Antibody Fv variants against the bacterial ribonuclease VapC

The starting design was an antibody Fv that the modelling could not seat with confidence anywhere on its target, the bacterial ribonuclease VapC. None of these binders was made or tested; their structures and binding effects are all predicted.

Target: MKYLLDTNIVAYIIKKRPLEVLHKLQSLDWTEIAISSIVVAELWYGVEKSQLKEQNKTALEAFLRPFTVLDFDTQAAEAYASIRADLESKGKIIGANDLLISAHALSHGLILVTNNTKEFDRVGGLQIENWITNE

Starting design: VH: QVQLQESGPGLVKPSQTLSLTCSFSGFSLSTDKIGVGWIRQPSGKGLEWLAHILWNDDKSYNPSLKSRLTISKDTSKNQVSLKITSVTAADTAVYFCAHLDYKFGKFDYWGQGTLVTVSS VL: DIQMTQSTSSLSASVGDRVTITCRASQSIEVFLNWYQQKPGKAVKLLIYVALFLHSGVPSRFSGSGSGTDYTLTISSLQQEDFATYFCQQAFNTPYTFGQGTKLEIK

Computed backbone of the complex, before any changes:
Amino acid sequence: MKYLLDTNIVAYIIKKRPLEVLHKLQSLDWTEIAISSIVVAELWYGVEKSQLKEQNKTALEAFLRPFTVLDFDTQAAEAYASIRADLESKGKIIGANDLLISAHALSHGLILVTNNTKEFDRVGGLQIENWITNE
Amino acid sequence: QVQLQESGPGLVKPSQTLSLTCSFSGFSLSTDKIGVGWIRQPSGKGLEWLAHILWNDDKSYNPSLKSRLTISKDTSKNQVSLKITSVTAADTAVYFCAHLDYKFGKFDYWGQGTLVTVSS
Amino acid sequence: DIQMTQSTSSLSASVGDRVTITCRASQSIEVFLNWYQQKPGKAVKLLIYVALFLHSGVPSRFSGSGSGTDYTLTISSLQQEDFATYFCQQAFNTPYTFGQGTKLEIK
């Protein structure tokens, strides 16, 4: 287990199907790639709000099938509290769900895969990769 | 080394129940997101997925045959069984079992198949 | 149910040719498409999964492409052992469904 995918990169993969990201996934052992239950919650919320609920539900179920979904556990909750307190003391707070996702990645020693590097760069000790290149 | 072998009756009379067994080695059906599926091929025709059973005992059936199909597993014997009730000539086919990687919905290793003929 | 259509049932080609086999889904299957090779008297072999990825032990002359509803299998330089029937299969949703097959024959 090496990578944790954020919501925006997952949505991008589902919607745009970028070949560079698919080739990156091919180069990896898919058992090394995880998705936080927090991200899963955000993705299901998107399905519930959509006009094509049944189609989008089926697509999300198919997309999630190869990945490990990690539950947000007490270890992640402890990291969340530490990270939140640190960021607040520095005046650098980030979005609530992004904070949960950051804590989840950090607590399990995972690399967060995101295209929103500016927000997540604020979290100390978090390793970040962006698998999307601008073409 | 993954191997699967189908066994079945060869000849079945119409209205009877067709019973098939898949015996396998080189993997465990207790492994996460692994399954065994059944696919059939009538002579000179394409492939039709019938059913699969997963490591967690979840089962899926082709809706066109669902009321006639029963799939089960015996993990300790490395076997999966398929029953098809009330067979007709339309059920004449080569029957394959295959290792299913459920993560990708891919049948990555197949048996050689067993021919079943439904005839009076 | 998602129907898979291989518009060409039979294709003739010579050793060394570049061959393309197509597959169309009745609705978007994202990239959840697998390709199989079948020869008489032999076990069916998986070639390509998730539209793009080579299965272990498959020669690099095989490649896949496509997304949405339209997919292709390409053999860059046809070999004698590649004459077979090729099936696509969608893995987007159950029931899993196969194309009717494309038989690749010696010209």
């Amino acid at each position: 287990m090496k990578y944790l995918l954020d919501t925006n990169i997952v949505a991008y993969i589902i919607k745009k199907r970028p070949l560079e990201v698919l080739h990156k996934l091919q180069s990896l052992d898919w058992t090394e790639i995880a998705i936080s239950s927090i991200v899963v919650a955000e993705l299901w919320y998107g399905v519930e709000k959509s006009q094509l609920k049944e189609q989008n539900k089926t697509a999300l179920e198919a997309f999630l099938r190869p990945f490990t979904v990690l539950d947000f556990d007490t270890q992640a909750a402890e990291a969340y509290a530490s990270i939140r307190a640190d960021l607040e003391s520095k005046g650098k707070i980030i979005g609530a769900n992004d904070l949960l996702i950051s804590a989840h990645a950090l607590s399990h020693g995972l690399i967060l895969v995101t295209n929103n590097t500016k927000e997540f760069d604020r979290v100390g000790g978090l390793q970040i990769e962006n698998w999307i290149t601008n073409e | 080394q993954v191997q699967l072998q189908e066994s079945g009756p060869g000849l079945v009379k119409p209205s009877q129940t067709l019973s098939l067994t898949c015996s396998f080695s080189g993997f465990s059906l207790s492994t996460d997101k692994i399954g065994v599926g059944w696919i059939r091929q009538p002579s000179g025709k394409g492939l039709e997925w019938l059913a699969h059973i997963l490591w967690n005992d979840d089962k899926s059936y082709n809706p066109s045959l669902k009321s006639r199909l029963t799939i089960s597993k015996d993990t300790s014997k490395n076997q999966v069984s398929l029953k098809i009730t009330s067979v007709t000539a339309a059920d004449t086919a080569v029957y394959f079992c295959a290792h299913l990687d459920y993560k990708f919905g891919k049948f990555d290793y197949w048996g050689q198949g067993t021919l079943v003929t439904v005839s009076s | 149910d998602i129907q898979m259509t291989q518009s060409t049932s039979s294709l003739s080609a010579s050793v060394g040719d570049r061959v393309t086999i197509t597959c169309r889904a009745s609705q978007s299957i994202e990239v959840f498409l697998n390709w199989y090779q079948q020869k008489p008297g032999k076990a069916v072999k998986l070639l390509i999964y998730v539209a793009l990825f080579l299965h272990s032990g498959v020669p690099s002359r095989f490649s896949g492409s496509g997304s949405g509803t339209d997919y292709t299998l390409t053999i860059s330089s046809l070999q004698q052992e590649d004459f077979a029937t090729y099936f696509c299969q969608q893995a987007f949703n159950t029931p899993y469904t196969f194309g009717q097959g494309t038989k690749l024959e010696i010209k």

Binder residues carry H: for the heavy chain or L: for the light chain, and residues without a prefix belong to the target. Numbering is sequential along each chain. Each variant was built from, and compared with, the parent sequence, meaning the best design at that point.

1. H:Tyr102Gln with L:Ala91Asp and L:Phe92Thr was a predicted loss for binding. The mutations replaced aromatic rings in CDR-H3 and CDR-L3 with polar side chains and added a negative charge to CDR-L3. That may have removed useful packing surface, but neither design had a reliable placement from which to judge.

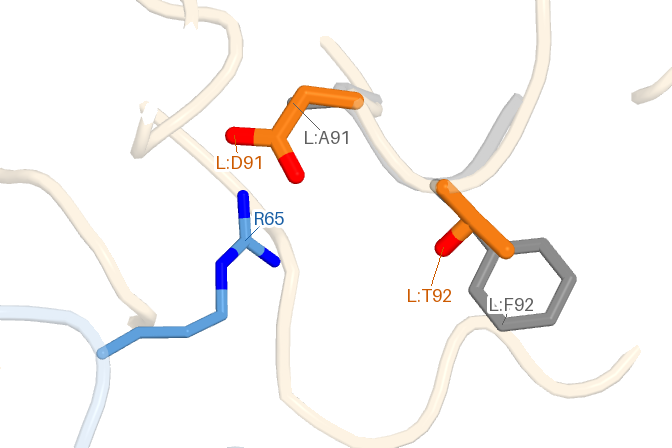
L:Phe92Thr and L:Ala91Asp near Arg65, with the parent laid onto the variant's pose, old side chains gray, new ones orange and the target blue. Each close-up shows one of several predicted models, with close polar atoms joined by dashes; a bond that most other predictions lack is treated as absent in the text.

2. With H:Tyr102Trp, L:Glu30Leu and L:Phe32Ile on the binder, computed affinity decreased relative to the parent sequence. CDR-H3 received a larger ring, while CDR-L1 traded an acid and an aromatic for aliphatic side chains. The Fv's position remained uncertain, so no contact explained the result.

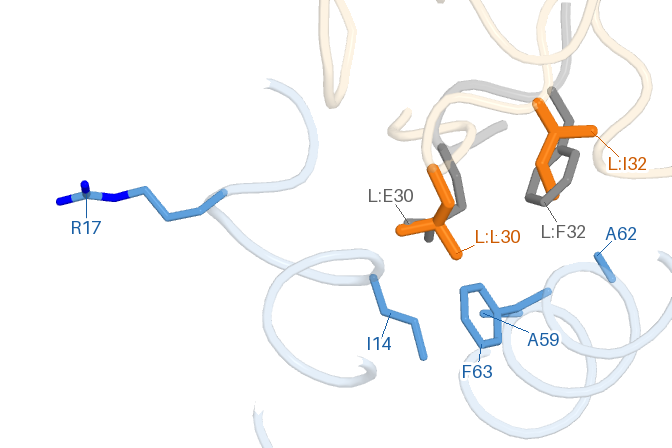
L:Glu30Leu and L:Phe32Ile with target Ile14, Arg17, Ala59, Ala62 and Phe63.

3. Relative to the parent sequence, L:Phe92Ser was predicted to disfavor complex formation. No dependable contacts were available before or after. Because the mutation stood alone, it suggested that a small polar side chain was a poor substitute for this CDR-L3 ring.

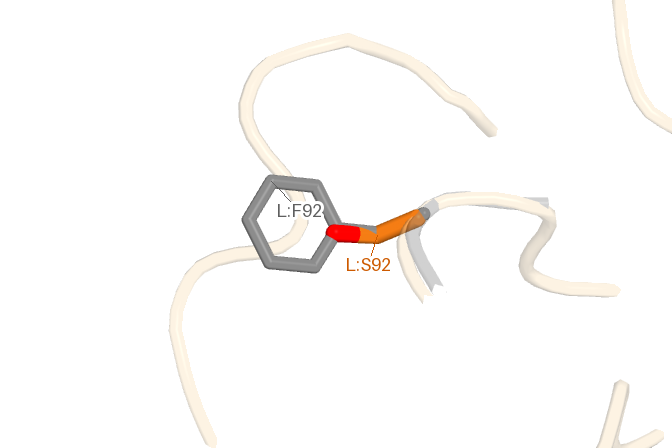
L:Phe92Ser, with the parent laid onto the variant's pose and no target residue near enough to draw.

4. The variant carrying L:Phe92Glu, L:Asn93Ser and L:Tyr96Arg behaved in the model as a compromised binder. Two CDR-L3 aromatics became charged residues, which are costly to bury without partners, though the still unresolved complex left that explanation untested. The starting design remained the parent sequence.

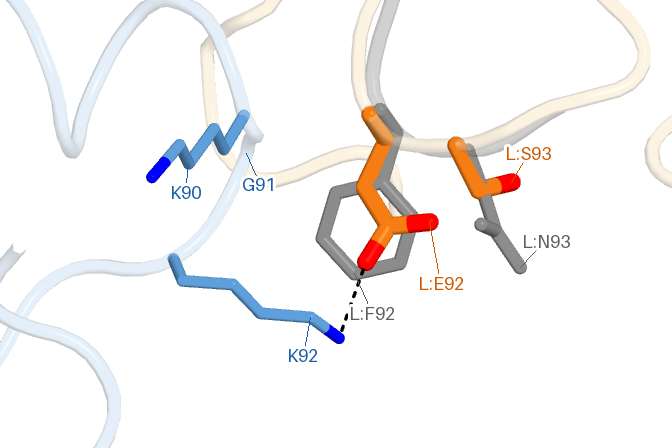
L:Phe92Glu and L:Asn93Ser near target Lys90, Gly91 and Lys92, with the parent laid onto the variant's pose.

5. L:Phe53Lys was a large predicted gain for binding and was carried forward. The Fv now took up a well-defined position, in which this CDR-L2 lysine hydrogen-bonded to the backbone of Gln26 and Leu28 and lay against Trp30. Where a helix gives way to a loop, as here, backbone carbonyls are often free to accept hydrogen bonds. Lysine probably suited the site because its amino group could serve them while its methylene chain covered the tryptophan. Phenylalanine could offer packing, but no side-chain donor.

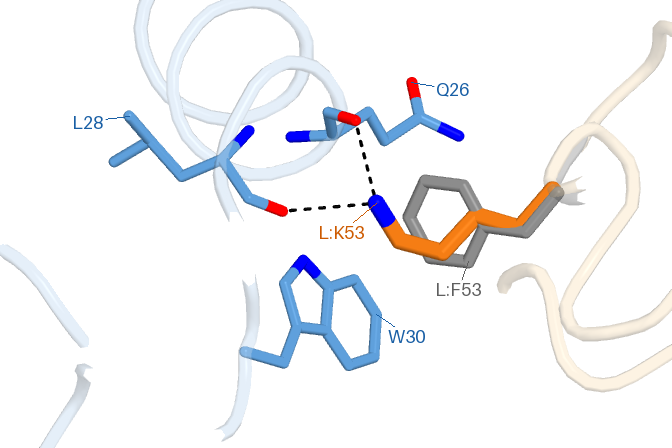
L:Phe53Lys with target Gln26, Leu28 and Trp30, the parent superposed on the variant's pose.

6. With L:Phe32Ile on the binder, predicted affinity decreased sharply relative to the parent sequence. The CDR-L1 phenylalanine had rested on Ala62 and Phe63 of a target helix and on Pro66 just beyond it. With isoleucine, the Fv could no longer be placed reliably. A shorter, branched side chain probably could not span this nonpolar patch as the flat ring had.

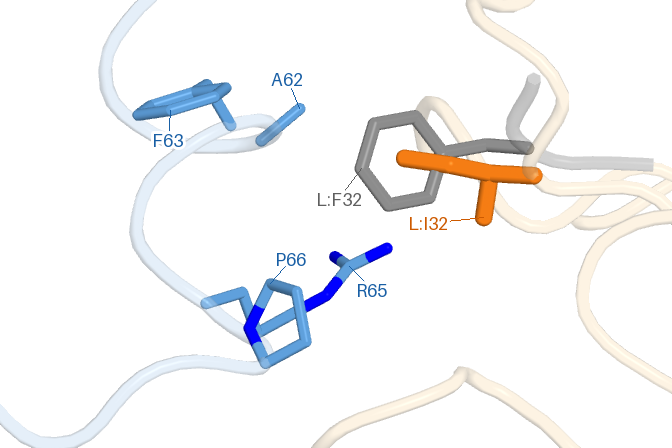
L:Phe32Ile beside target Ala62, Phe63, Arg65 and Pro66.

7. Relative to the parent sequence, H:Lys103Trp, L:Leu52Trp and L:Lys53Tyr together were predicted to strongly disfavor complex formation. In the parent, H:Lys103 had touched Pro66, L:Leu52 had touched Gln26, and L:Lys53 had bonded to the backbone of Gln26 and Leu28. The variant had no settled position. Losing the lysine's hydrogen bonds was a plausible cause, consistent with variant 5, although either bulky tryptophan could have contributed.

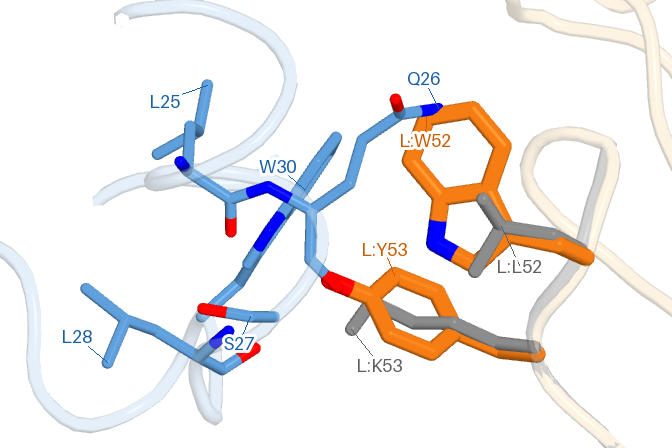
L:Lys53Tyr and L:Leu52Trp near target Leu25, Gln26, Ser27, Leu28 and Trp30, with the variant laid onto the parent's pose.

8. The variant with L:Val31Tyr, L:Phe32Tyr and L:Asn93Thr was modelled as a severely compromised binder. L:Tyr31 kept the valine's contact with Leu22 and reached Lys16, which also formed a salt bridge with L:Glu30. L:Tyr32 hydrogen-bonded to the Ala62 backbone and lay against Ala62 and Arg65, but left Phe63 and Pro66. L:Thr93 only grazed Thr58, where asparagine had packed. The new polar contacts apparently did not repay the lost packing, though no single mutation could be blamed.

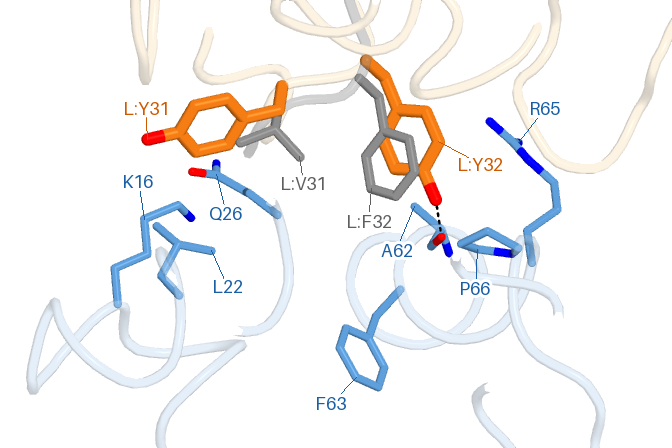
L:Phe32Tyr and L:Val31Tyr among target Lys16, Leu22, Gln26, Ala62, Phe63, Arg65 and Pro66.

9. L:Phe92Ile was a computed loss for binding. The phenylalanine had covered Thr58, Ala59 and Ala62 on one helix face, while its backbone hydrogen-bonded to Arg65. Isoleucine kept that bond but lost the packing, and L:Lys53 picked up contact with Gln26. Alanines leave a helix face low and open, which probably favored a broad ring.

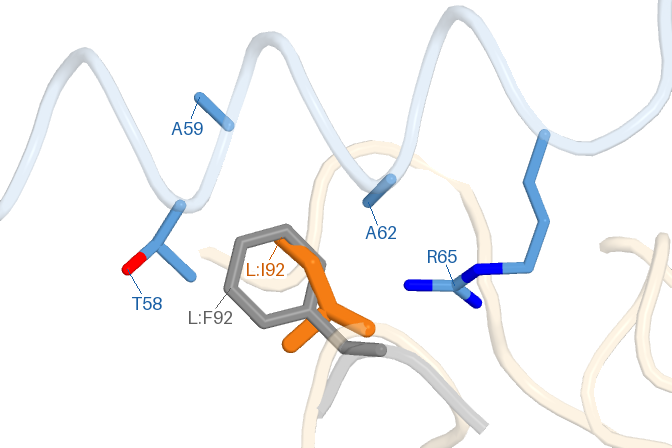
L:Phe92Ile with target Thr58, Ala59, Ala62 and Arg65.

10. With H:Tyr102Gln, H:Gly105Val and L:Val31Gln on the binder, expected affinity fell far below that of the parent sequence. H:Tyr102 had leaned on Arg65, H:Gly105 had just reached it, and L:Val31 had sat against Leu22. The variant's placement was unreliable. The glutamines may have weakened packing, or valine may have strained CDR-H3 where glycine had fitted, but these effects were not separated.

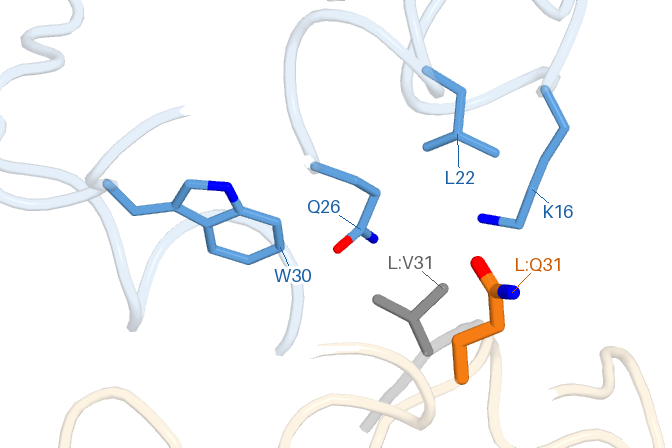
L:Val31Gln near target Lys16, Leu22, Gln26 and Trp30.

11. Relative to the parent sequence, L:Leu52Thr was predicted to favor complex formation, and it was kept. Leucine had simply rested against Gln26, whereas threonine hydrogen-bonded to it. Gln26 also gained a hydrogen bond with the L:Val50 backbone and packing from L:Val31. A smaller, hydroxyl-bearing side chain in CDR-L2 seemed to match the polar glutamine and let neighboring residues close around it.

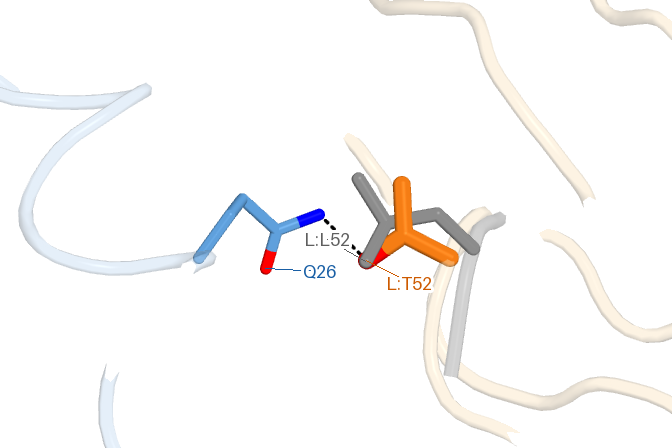
L:Leu52Thr beside target Gln26.

12. The variant combining H:Phe104Trp, L:Phe32Pro and L:Ala51Lys behaved in the model as a badly compromised binder. H:Phe104 had bridged Trp30 and Pro66, L:Phe32 had covered Ala62, Phe63 and Pro66, and L:Ala51 had brushed Gln26. No trustworthy arrangement remained. Given variant 6, removing the L:Phe32 ring may have been enough, though the two enlarged side chains could also have crowded the interface.

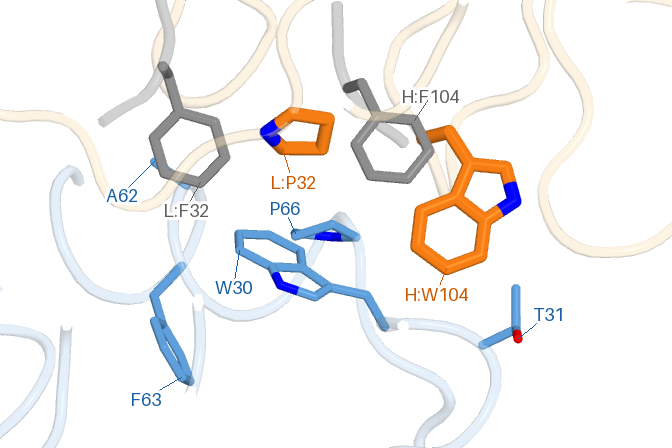
H:Phe104Trp and L:Phe32Pro with target Trp30, Thr31, Ala62, Phe63 and Pro66.

13. L:Phe92Glu was a large predicted loss for binding. It removed the ring from Thr58, Ala59 and Ala62, and the complex lost its defined geometry. A carboxylate on this mostly nonpolar face would have to shed water for little return, and nearby Arg65 apparently did not compensate. That would fit the milder loss with nonpolar isoleucine in variant 9.

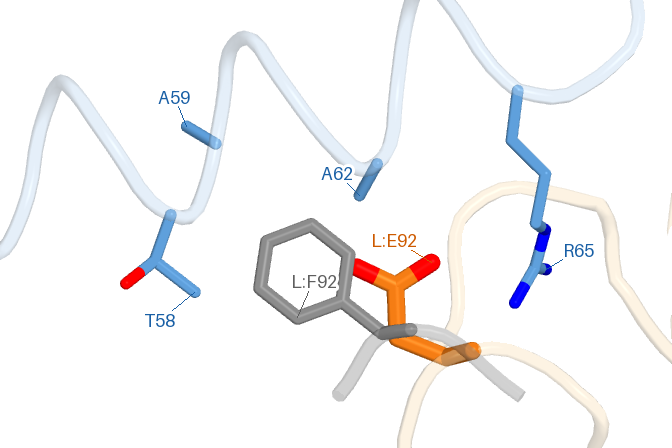
L:Phe92Glu near target Thr58, Ala59, Ala62 and Arg65.

14. With H:Phe104Leu, L:Val31Ile and L:Ala51Pro on the binder, modelled affinity decreased greatly relative to the parent sequence. H:Leu104 still met Trp30 and Pro66, L:Ile31 kept Leu22 while exchanging Gln26 for Trp30, and L:Pro51 skimmed Gln26 as alanine had. The H:Lys103 backbone gained a hydrogen bond to Arg65. These contacts did not explain so large a drop; lost aromatic surface and proline strain in CDR-L2 were both possible.

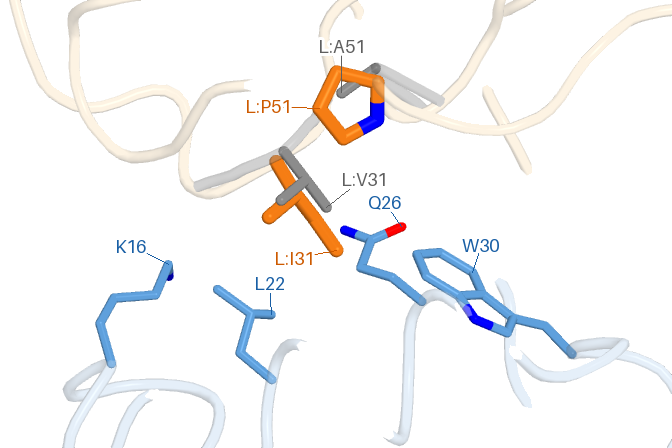
L:Val31Ile and L:Ala51Pro with target Lys16, Leu22, Gln26 and Trp30.

15. Relative to the parent sequence, H:Tyr102Val, H:Phe104Ile and L:Ala91Ile were computed to strongly disfavor complex formation. In the parent, H:Tyr102 had packed against Arg65, the L:Ala91 backbone had bonded to that arginine, and H:Phe104 had lain on Trp30 and Pro66. The variant could not be positioned with confidence. Beta-branched residues may have lacked the reach of the CDR-H3 rings, or added unwanted bulk near Arg65.

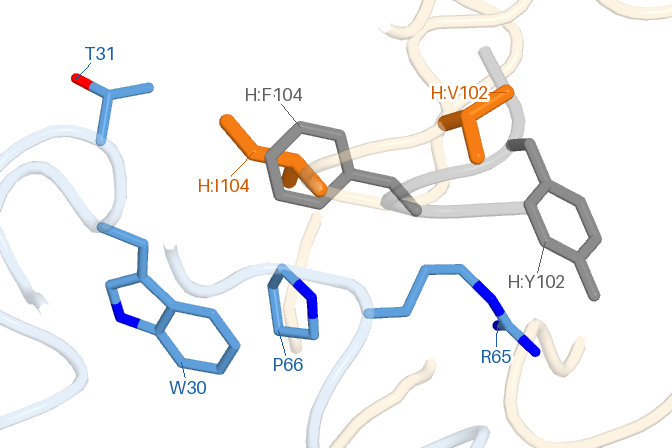
H:Phe104Ile and H:Tyr102Val near target Trp30, Thr31, Arg65 and Pro66.

16. The variant with H:Asp32Tyr, H:Lys103Arg and L:Glu30Ile behaved in the model as an improved binder and became the parent sequence. L:Glu30 had hovered at the edge of Ile14, Ala59, Ala62 and Phe63, whereas isoleucine packed against Ile14, and neighboring L:Val31 gained Trp30. H:Arg103 only brushed Arg65 and Pro66, where lysine had rested on Pro66. Neither H:Asp32 nor H:Tyr32, in CDR-H1, made lasting contact. Replacing a charge beside a hydrophobic patch was the most natural explanation, but no variant isolated it.

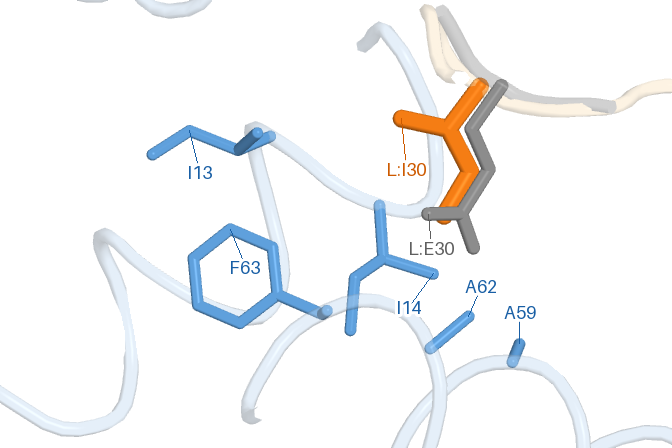
L:Glu30Ile among target Ile13, Ile14, Ala59, Ala62 and Phe63.

17. H:Lys33Ile with H:Arg103Tyr and L:Phe92Pro was a large predicted loss for binding. The Fv shifted on the target. H:Ile33 lost the lysine's faint contact with Arg65, while H:Tyr103 moved to Gln55 and Ala59 and hydrogen-bonded to Asn56. L:Pro92 gave up the helix face and the Arg65 bond for glancing contacts with Lys16, Leu22 and Gln26. Elsewhere, H:Phe104 lost Pro66, L:Ile30 lost Ile14 and L:Phe32 lost Ala62. Removing L:Phe92 probably contributed, given its other replacements.

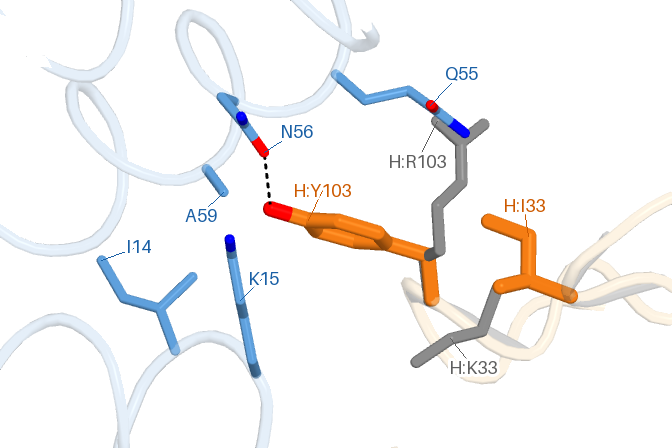
H:Arg103Tyr and H:Lys33Ile near target Ile14, Lys15, Gln55, Asn56 and Ala59, with the parent laid onto the variant's pose.

The best design overall was variant 16, which differed from the start by H:Asp32Tyr, H:Lys103Arg, L:Glu30Ile, L:Leu52Thr and L:Phe53Lys. It had a confidently modelled interface and was predicted to bind far better than the starting design.

Final design: VH: QVQLQESGPGLVKPSQTLSLTCSFSGFSLSTYKIGVGWIRQPSGKGLEWLAHILWNDDKSYNPSLKSRLTISKDTSKNQVSLKITSVTAADTAVYFCAHLDYRFGKFDYWGQGTLVTVSS VL: DIQMTQSTSSLSASVGDRVTITCRASQSIIVFLNWYQQKPGKAVKLLIYVATKLHSGVPSRFSGSGSGTDYTLTISSLQQEDFATYFCQQAFNTPYTFGQGTKLEIK

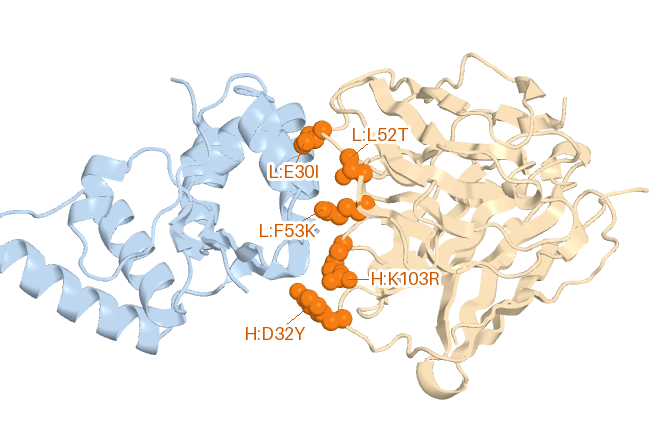
The whole final complex, with the target pale blue, the binder pale orange and side chains that differ from the start as orange spheres.

Against VapC, the predictions favored a largely nonpolar interface led by the light chain, with a polar anchor in CDR-L2. That anchor was L:Lys53, bonding to the backbone of Gln26 and Leu28 while lying on Trp30. Beside it, small polar L:Thr52 was preferred to leucine, although its bond to Gln26 was not among the final design's main contacts. Phenylalanine was favored at L:Phe32, over Ala62, Phe63 and Pro66, and at L:Phe92, over Thr58, Ala59 and Ala62.

The remaining preferences rested on contacts and combined mutations, so they were less certain. They pointed to aliphatic L:Ile30 on Ile14, compact L:Val31 among Leu22, Gln26 and Trp30, and aromatic H:Phe104 across Trp30 and Pro66, supported by L:Val50 on Trp30 and L:Asn93 on Thr58. Arg65 was held by aromatic H:Tyr102 and the backbones of L:Ala91 and L:Phe92.

The predictions argued against an aromatic in place of L:Lys53, charge against the nonpolar helix face, and replacing L:Phe32 or L:Phe92, even with hydrophobic isoleucine. Every variant that put proline into a light-chain CDR also fared much worse, though always alongside other mutations. Extra hydrogen bonds or a salt bridge did not rescue predicted binding when the aromatic packing was lost.